# Reshaping a nanobody against an archaeal L7Ae-family protein

The starting design is a 116-residue nanobody that lays all three CDRs across two helices and the adjoining loops of an archaeal ribosomal L7Ae/L30e/S12e/Gadd45 family protein.

Target sequence: MAKAQDKTVKDIKALLEKKKILIGTKTTLKALRAGKLAKAFLAINCSEATKEDLRHYTTGSSVEVVQTHLNSEELGVVCKKSFTVSLLGVLK

Starting nanobody: QVQLVESGGGLVQPGGRLRLSCAASGFTEDFLVAQWYRQSPGTERELVAAILFIDDSTDYGDSVKGRFTISRDNAKTTVYLEMNSLKPEDTATYYCSASRYGEKYWGRGTQVTVSS

Folding the sequences together gives this model.
Amino acid sequence: MAKAQDKTVKDIKALLEKKKILIGTKTTLKALRAGKLAKAFLAINCSEATKEDLRHYTTGSSVEVVQTHLNSEELGVVCKKSFTVSLLGVLK
Amino acid sequence: QVQLVESGGGLVQPGGRLRLSCAASGFTEDFLVAQWYRQSPGTERELVAAILFIDDSTDYGDSVKGRFTISRDNAKTTVYLEMNSLKPEDTATYYCSASRYGEKYWGRGTQVTVSS
């Protein structure tokens, strides 16, 4: 279990180095609605409203949605932000 | 049961140094992140430093960057905050936290006072 969770963190860090990642709920949902998103990562404590929006806009699409085991504070640390992060997006 | 205990706080003069320790006990095997926070009376808690255990990458609050260093031992049971060039503005209660994939733990805090 812990090793699979480590892979997710390593994948996110690699994507951050490539500058293909969007940090935050508003920015990620905007890109999703514009058809520019390939993948999303959610914190454990991502709001139900955000999860419902994701489900709505990804139904029938190739966008991959990954539920992580990180809370939003952990995800913030991974992203090197001083604020909590509930949602990350990966651009096409 | 995981417990975090901070130590190393105290009174120092401006320009001085301190090393804070955060000792973890209980089962700590899967910790992902450790952080130091600080809080002065009447203010919001402020993130001071963070370390990600997977690759030991670190990050710092702007007000302490270049003066403070977070580190940990190889056993992942103790996290340190080396504090140099201390200023009166650094006066606060310093708290250690650590998280294990969705489970977050806090210490009780240690006081740091920087005054002449």

Numbering is sequential along each chain, not by an antibody scheme. In the middle of the interface, binder L32, V33, Q35 and A50 cover target V9, L70, E74 and V77. To one side, CDR2 meets target K10 and K13; to the other, CDR3 meets the acidic D6, E73 and E74. All structures and binding effects here are computed, and only experiments could confirm them.

## G102R

G102R in CDR3 scores far below the starting design. The glycine's backbone hydrogen-bonds to target E74, whereas the arginine variant cannot be placed reliably. There may be no room for a side chain here.

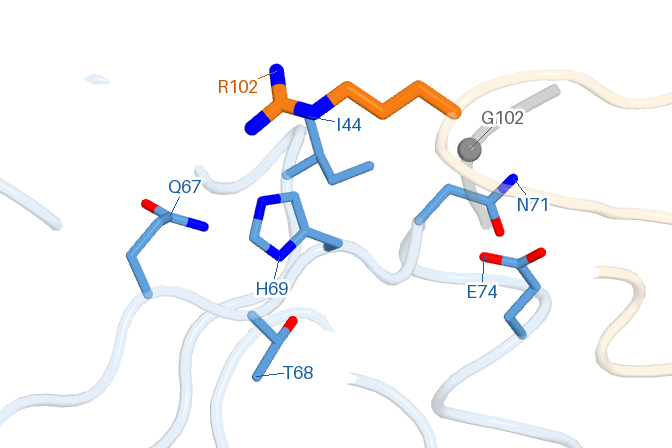
G102R laid onto the earlier pose near target H69, N71 and E74, with the old side chain gray, the new one orange and target residues blue. The close-ups each come from a single predicted structure, whose polar contacts are dashed; a bond that most other predictions lack is treated as absent in the text.

## S99K and Y101R

With S99K and Y101R together, computed binding goes down sharply. Binder S99 hydrogen-bonds to target E74, while Y101 rests against target Q5 and L70 and bonds to D6 and E74. The variant has no dependable pose, so nearby acids do not guarantee that long, positive side chains will fit.

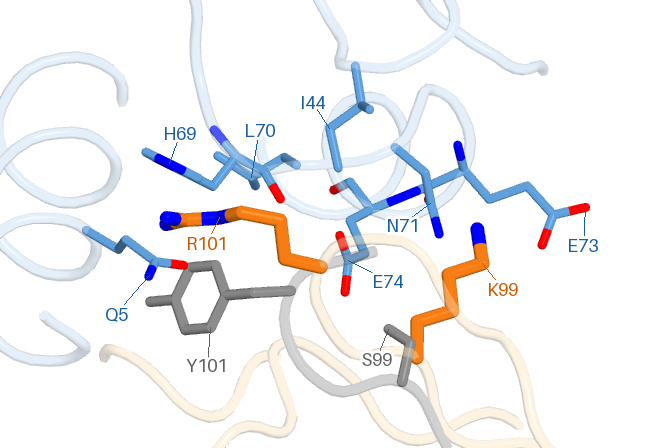
S99K and Y101R laid onto the earlier pose near target Q5, L70, E73 and E74.

## G102N

The predicted effect of G102N is strongly negative. Asparagine is neutral and smaller than arginine, yet the docking again becomes uncertain. This suggests that the approach to target E74 depends on glycine's size or backbone freedom.

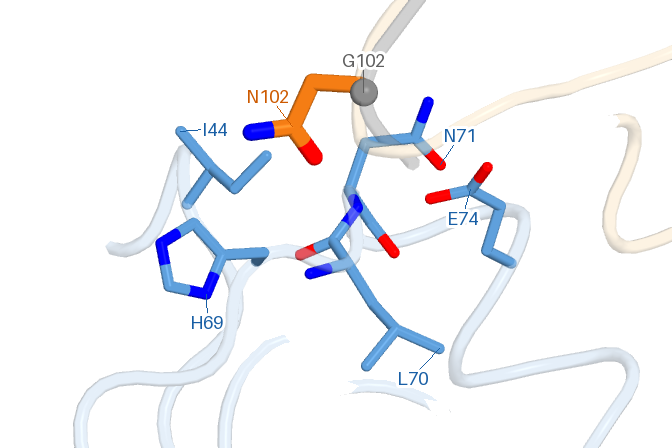
G102N laid onto the earlier pose beside target H69, N71 and E74.

## V33L and D56N

Pairing V33L with D56N is expected to reduce affinity greatly. V33 in CDR1 sits against target E74 and V77, while D56 in CDR2 has no lasting contact. No convincing complex emerges. Crowding by leucine is plausible, but the two changes cannot be separated.

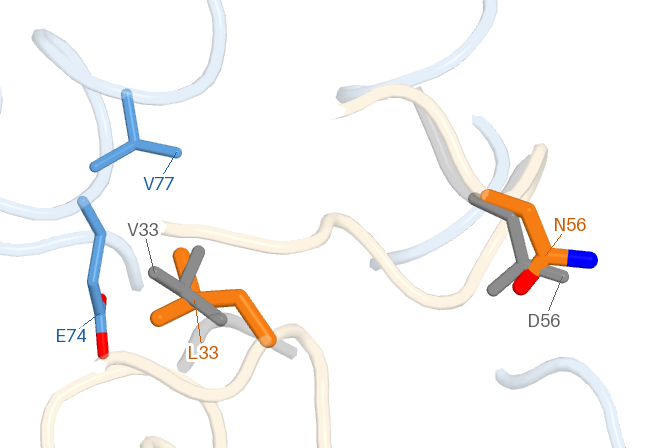
V33L and D56N, with target E74 and V77.

## I54L and S57E

Computed binding goes up with I54L and S57E, both in CDR2. Leucine keeps isoleucine's contacts with target D6, V9 and K10. Serine only grazes target K13, whereas the longer, negative glutamate forms a salt bridge with it. Elsewhere, binder Y101 gains contacts and L52 leaves target V78. Either change could be responsible, and both enter the parent sequence, the design on which later variants are built.

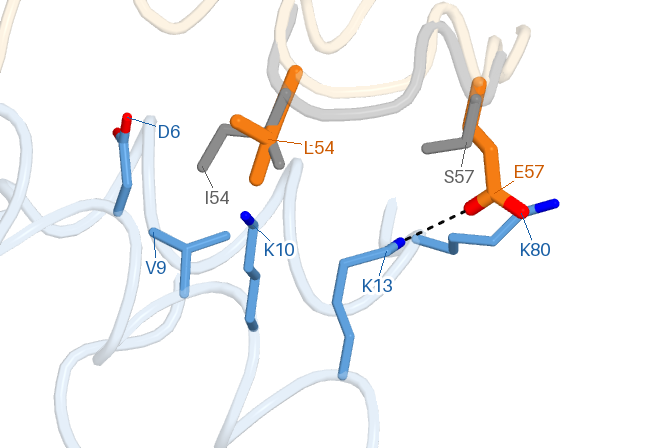
I54L and S57E among target D6, V9, K10, K13 and K80.

## K104S

K104S in CDR3 is computed to be favorable and is carried forward. Lysine's salt bridge to target E73 gives way to a serine hydrogen bond with target N71. A short polar group may suit this spot because it costs less to immobilize than a flexible lysine.

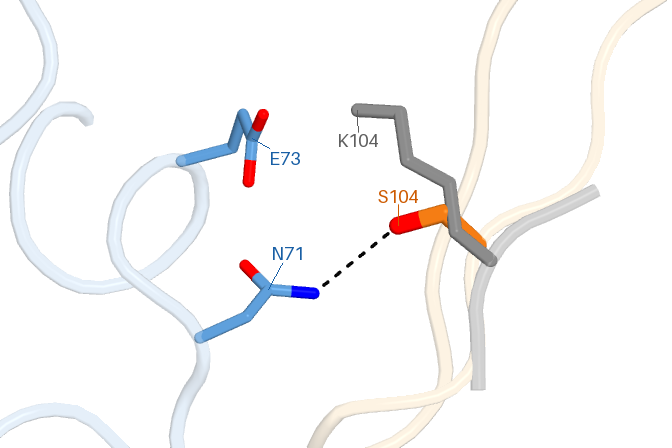
K104S beside target N71 and E73.

## D59N

D59N in CDR2 is expected to enhance affinity and joins the parent sequence. Aspartate only brushes target K80 and K81, while asparagine settles against K80 and hydrogen-bonds to its backbone. The amide can donate a hydrogen bond, which may matter more here than a charge opposite to the lysines.

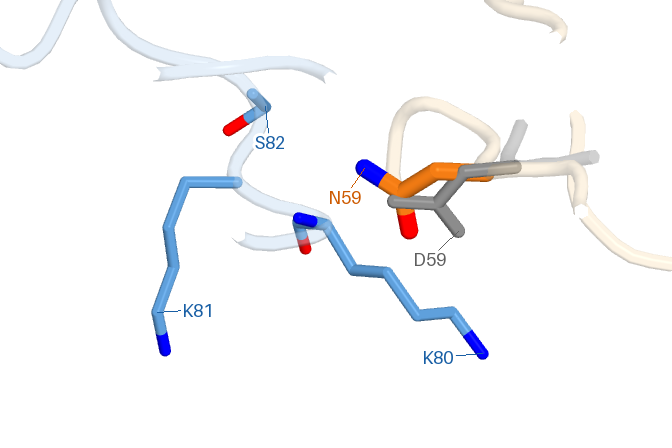
D59N beside target K80, K81 and S82.

## E103D

E103D in CDR3 scores about level with the parent sequence and is not kept. Glutamate hardly reaches target N71, and the shorter aspartate has no steady partner. Binder Y101 gains a hydrogen bond to the backbone of target D6, while G102 loses one to target H69.

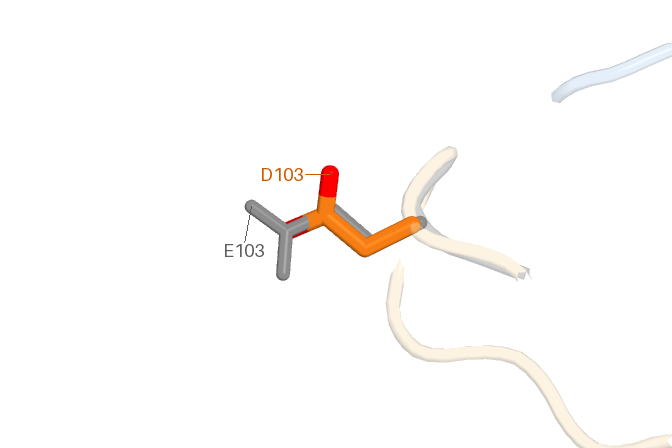
E103D, with no target residue close enough to draw.

## E103Q

Computed binding is essentially unchanged by E103Q, so E103 stays. Glutamine also just skims target N71, and the same neighboring hydrogen bonds are exchanged. The charge at this position seems to matter little.

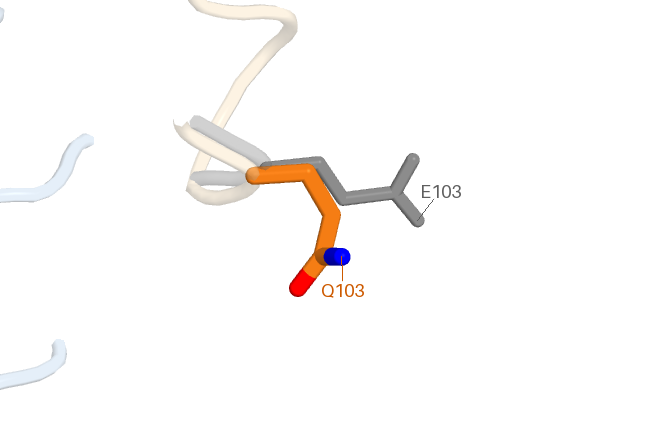
E103Q, with no target residue within drawing range.

## V33F and D55N

The combination of V33F and D55N is computed to be highly unfavorable. It puts a bulky ring where valine meets target E74 and V77, and neutralizes the CDR2 aspartate that pairs with target K13. Either change could explain why the nanobody no longer docks reliably.

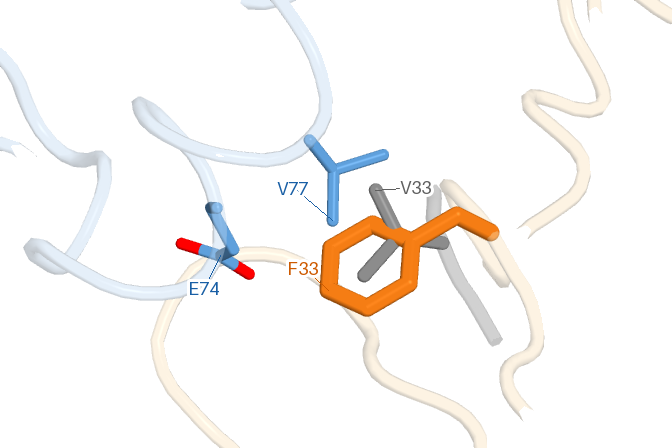
V33F beside target E74 and V77.

## T58L and Y101S

Together, T58L and Y101S have a roughly neutral predicted effect and are not adopted. Binder position 58 stays at the fringe of target K80. Serine at 101 gives up the packing with target Q5 and L70 and the hydrogen bond to D6, but keeps the backbone bond to E74. New backbone bonds from binder R100 and G102 may compensate, although S99 loses its bond to target E74.

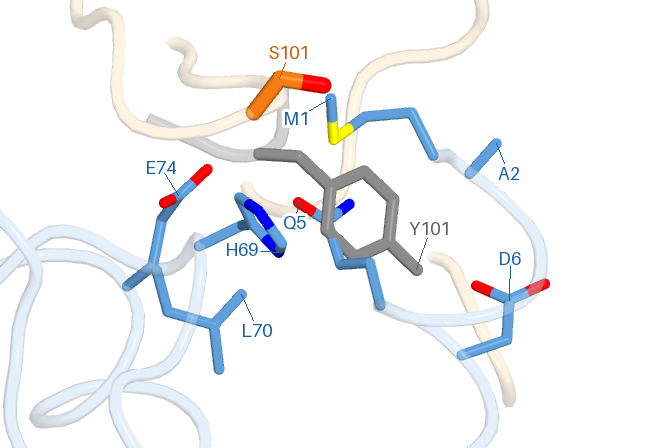
Y101S among target Q5, D6, L70 and E74.

## L54R and N59Q

The variant carrying L54R and N59Q scores far below the parent sequence. Arginine trades leucine's contact with target V9 for a salt bridge to D6, but brings its positive charge close to K10. Glutamine moves the backbone hydrogen bond from target K80 to K81, and CDR3 loses bonds to target D6 and H69. Repulsion and lost hydrophobic packing are plausible causes, though neither change is isolated.

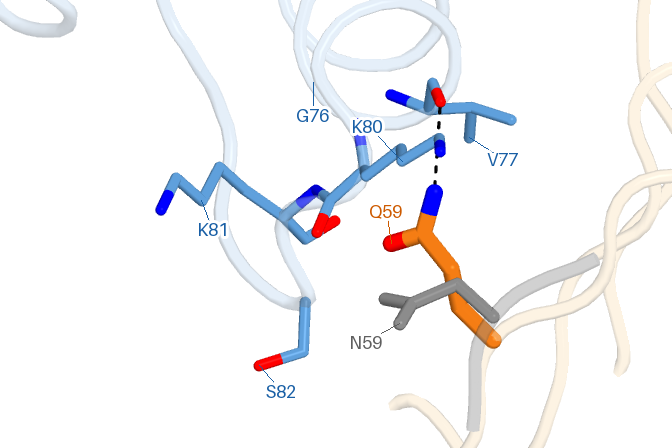
N59Q near target V77, K80, K81 and S82.

## R100A

For R100A in CDR3 the predicted effect is positive, and the change is kept. Neither side chain does more than graze target E74, so the benefit is probably indirect. Binder Y101, G102 and S104 gain contacts with target D6, N71 and E73, respectively, while some packing on target V9 and L70 and the binder's S99 hydrogen bond are lost. Alanine may let the loop settle differently.

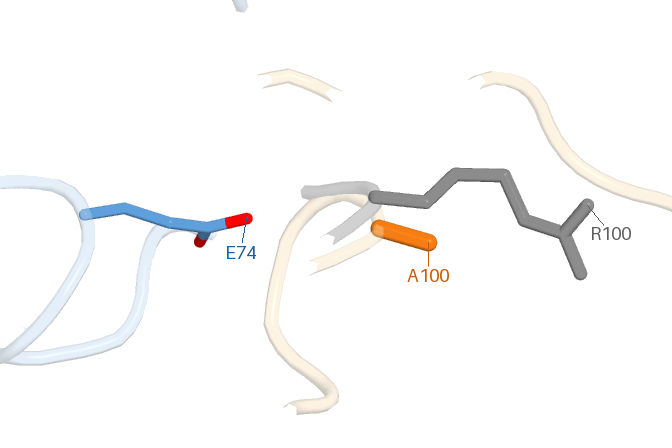
R100A near target E74.

## T58M

T58M in CDR2 leaves computed binding about where it is, and threonine stays. A marginal contact with target K80 disappears, and methionine finds no steady replacement.

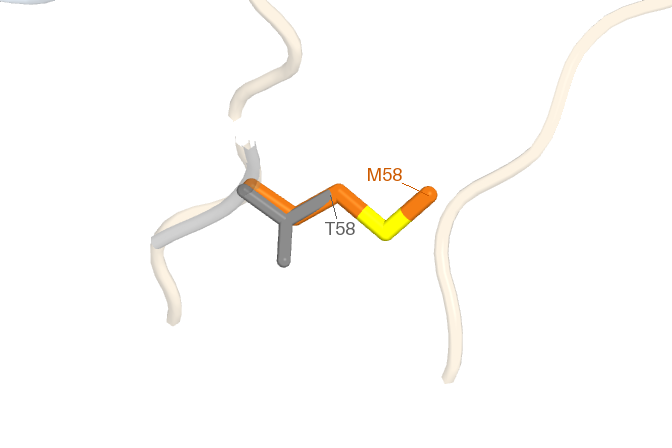
T58M, with no target residue near enough to show.

## D55Q

On its own, D55Q is expected to reduce affinity severely. It removes the charge behind a salt bridge to target K13, and the pose becomes unreliable. Along with the earlier variant containing D55N, this suggests that a neutral amide cannot replace the carboxylate.

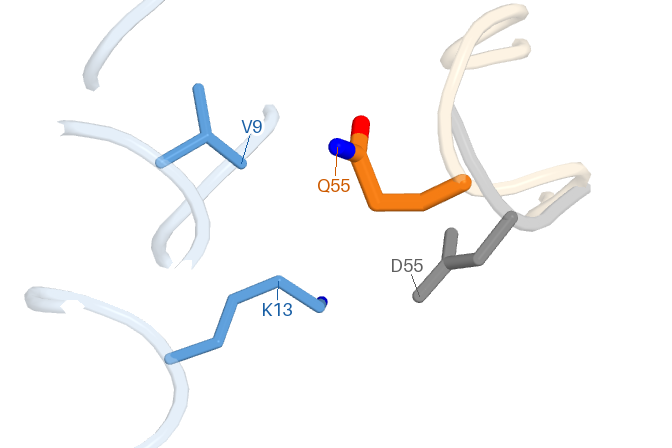
D55Q near target V9 and K13.

## L54V

Computed binding goes down with L54V, so leucine remains. It lies against target D6, V9 and K10, whereas valine scarcely reaches D6 and V9. The shorter side chain probably underfills this patch, even though binder L52 regains contact with target V78.

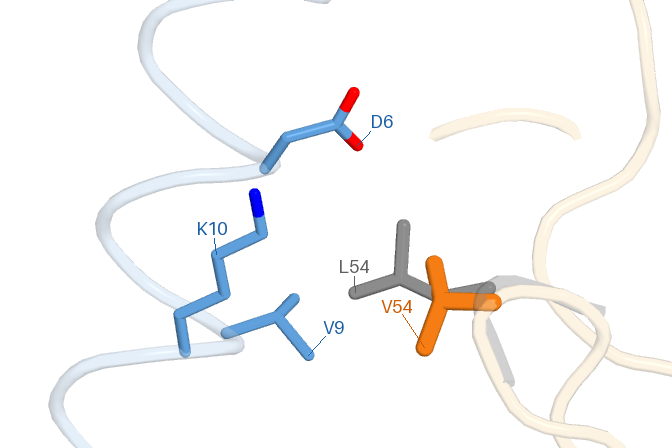
L54V facing target D6, V9 and K10.

## E57S

The reversion E57S scores about the same as the parent sequence, which keeps E57. Salt bridges to target K13 and K80 vanish, while binder L52 again touches target V78. The bridges appear dispensable in this background. That hints that I54L mattered in the earlier pair, although it is never tested alone.

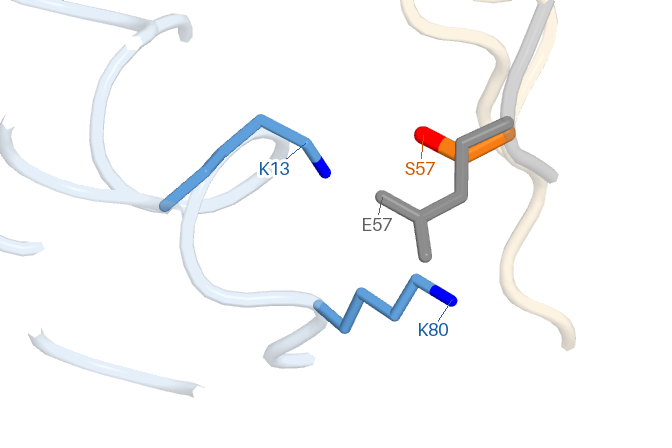
E57S near target K13 and K80.

## The resulting design and what the target favors

The best design carries I54L, S57E, D59N, R100A and K104S. It scores far above the start and has a confidently predicted interface.

Final nanobody: QVQLVESGGGLVQPGGRLRLSCAASGFTEDFLVAQWYRQSPGTERELVAAILFLDDETNYGDSVKGRFTISRDNAKTTVYLEMNSLKPEDTATYYCSASAYGESYWGRGTQVTVSS

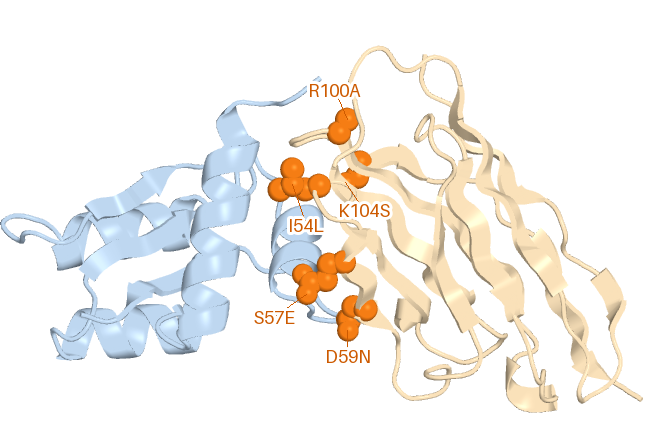
The whole final complex, with the target pale blue, the binder pale orange and side chains that differ from the start as orange spheres.

In CDR2, the predictions favor aspartate at 55 to pair with target K13, leucine at 54 to cover target D6, V9 and K10, and asparagine at 59 to bond to the backbone of target K80. At the center they favor keeping the compact V33 against target E74 and V77, though larger residues there appear only alongside other changes.

In CDR3 they favor small residues: glycine at 102, alanine at 100 and serine at 104, with backbone and hydroxyl hydrogen bonds to target N71, E73 and E74. Binder positions 57, 58 and 103 look tolerant, and even the Y101 ring can go when serine replaces it alongside T58L.

The computed results argue against adding a side chain at binder position 102, neutralizing 55 or shortening 54. They also discourage new long, positive side chains at the interface, since every variant that introduces one scores far below its parent sequence. On this surface, close fit seems a better guide to predicted affinity than the number of salt bridges.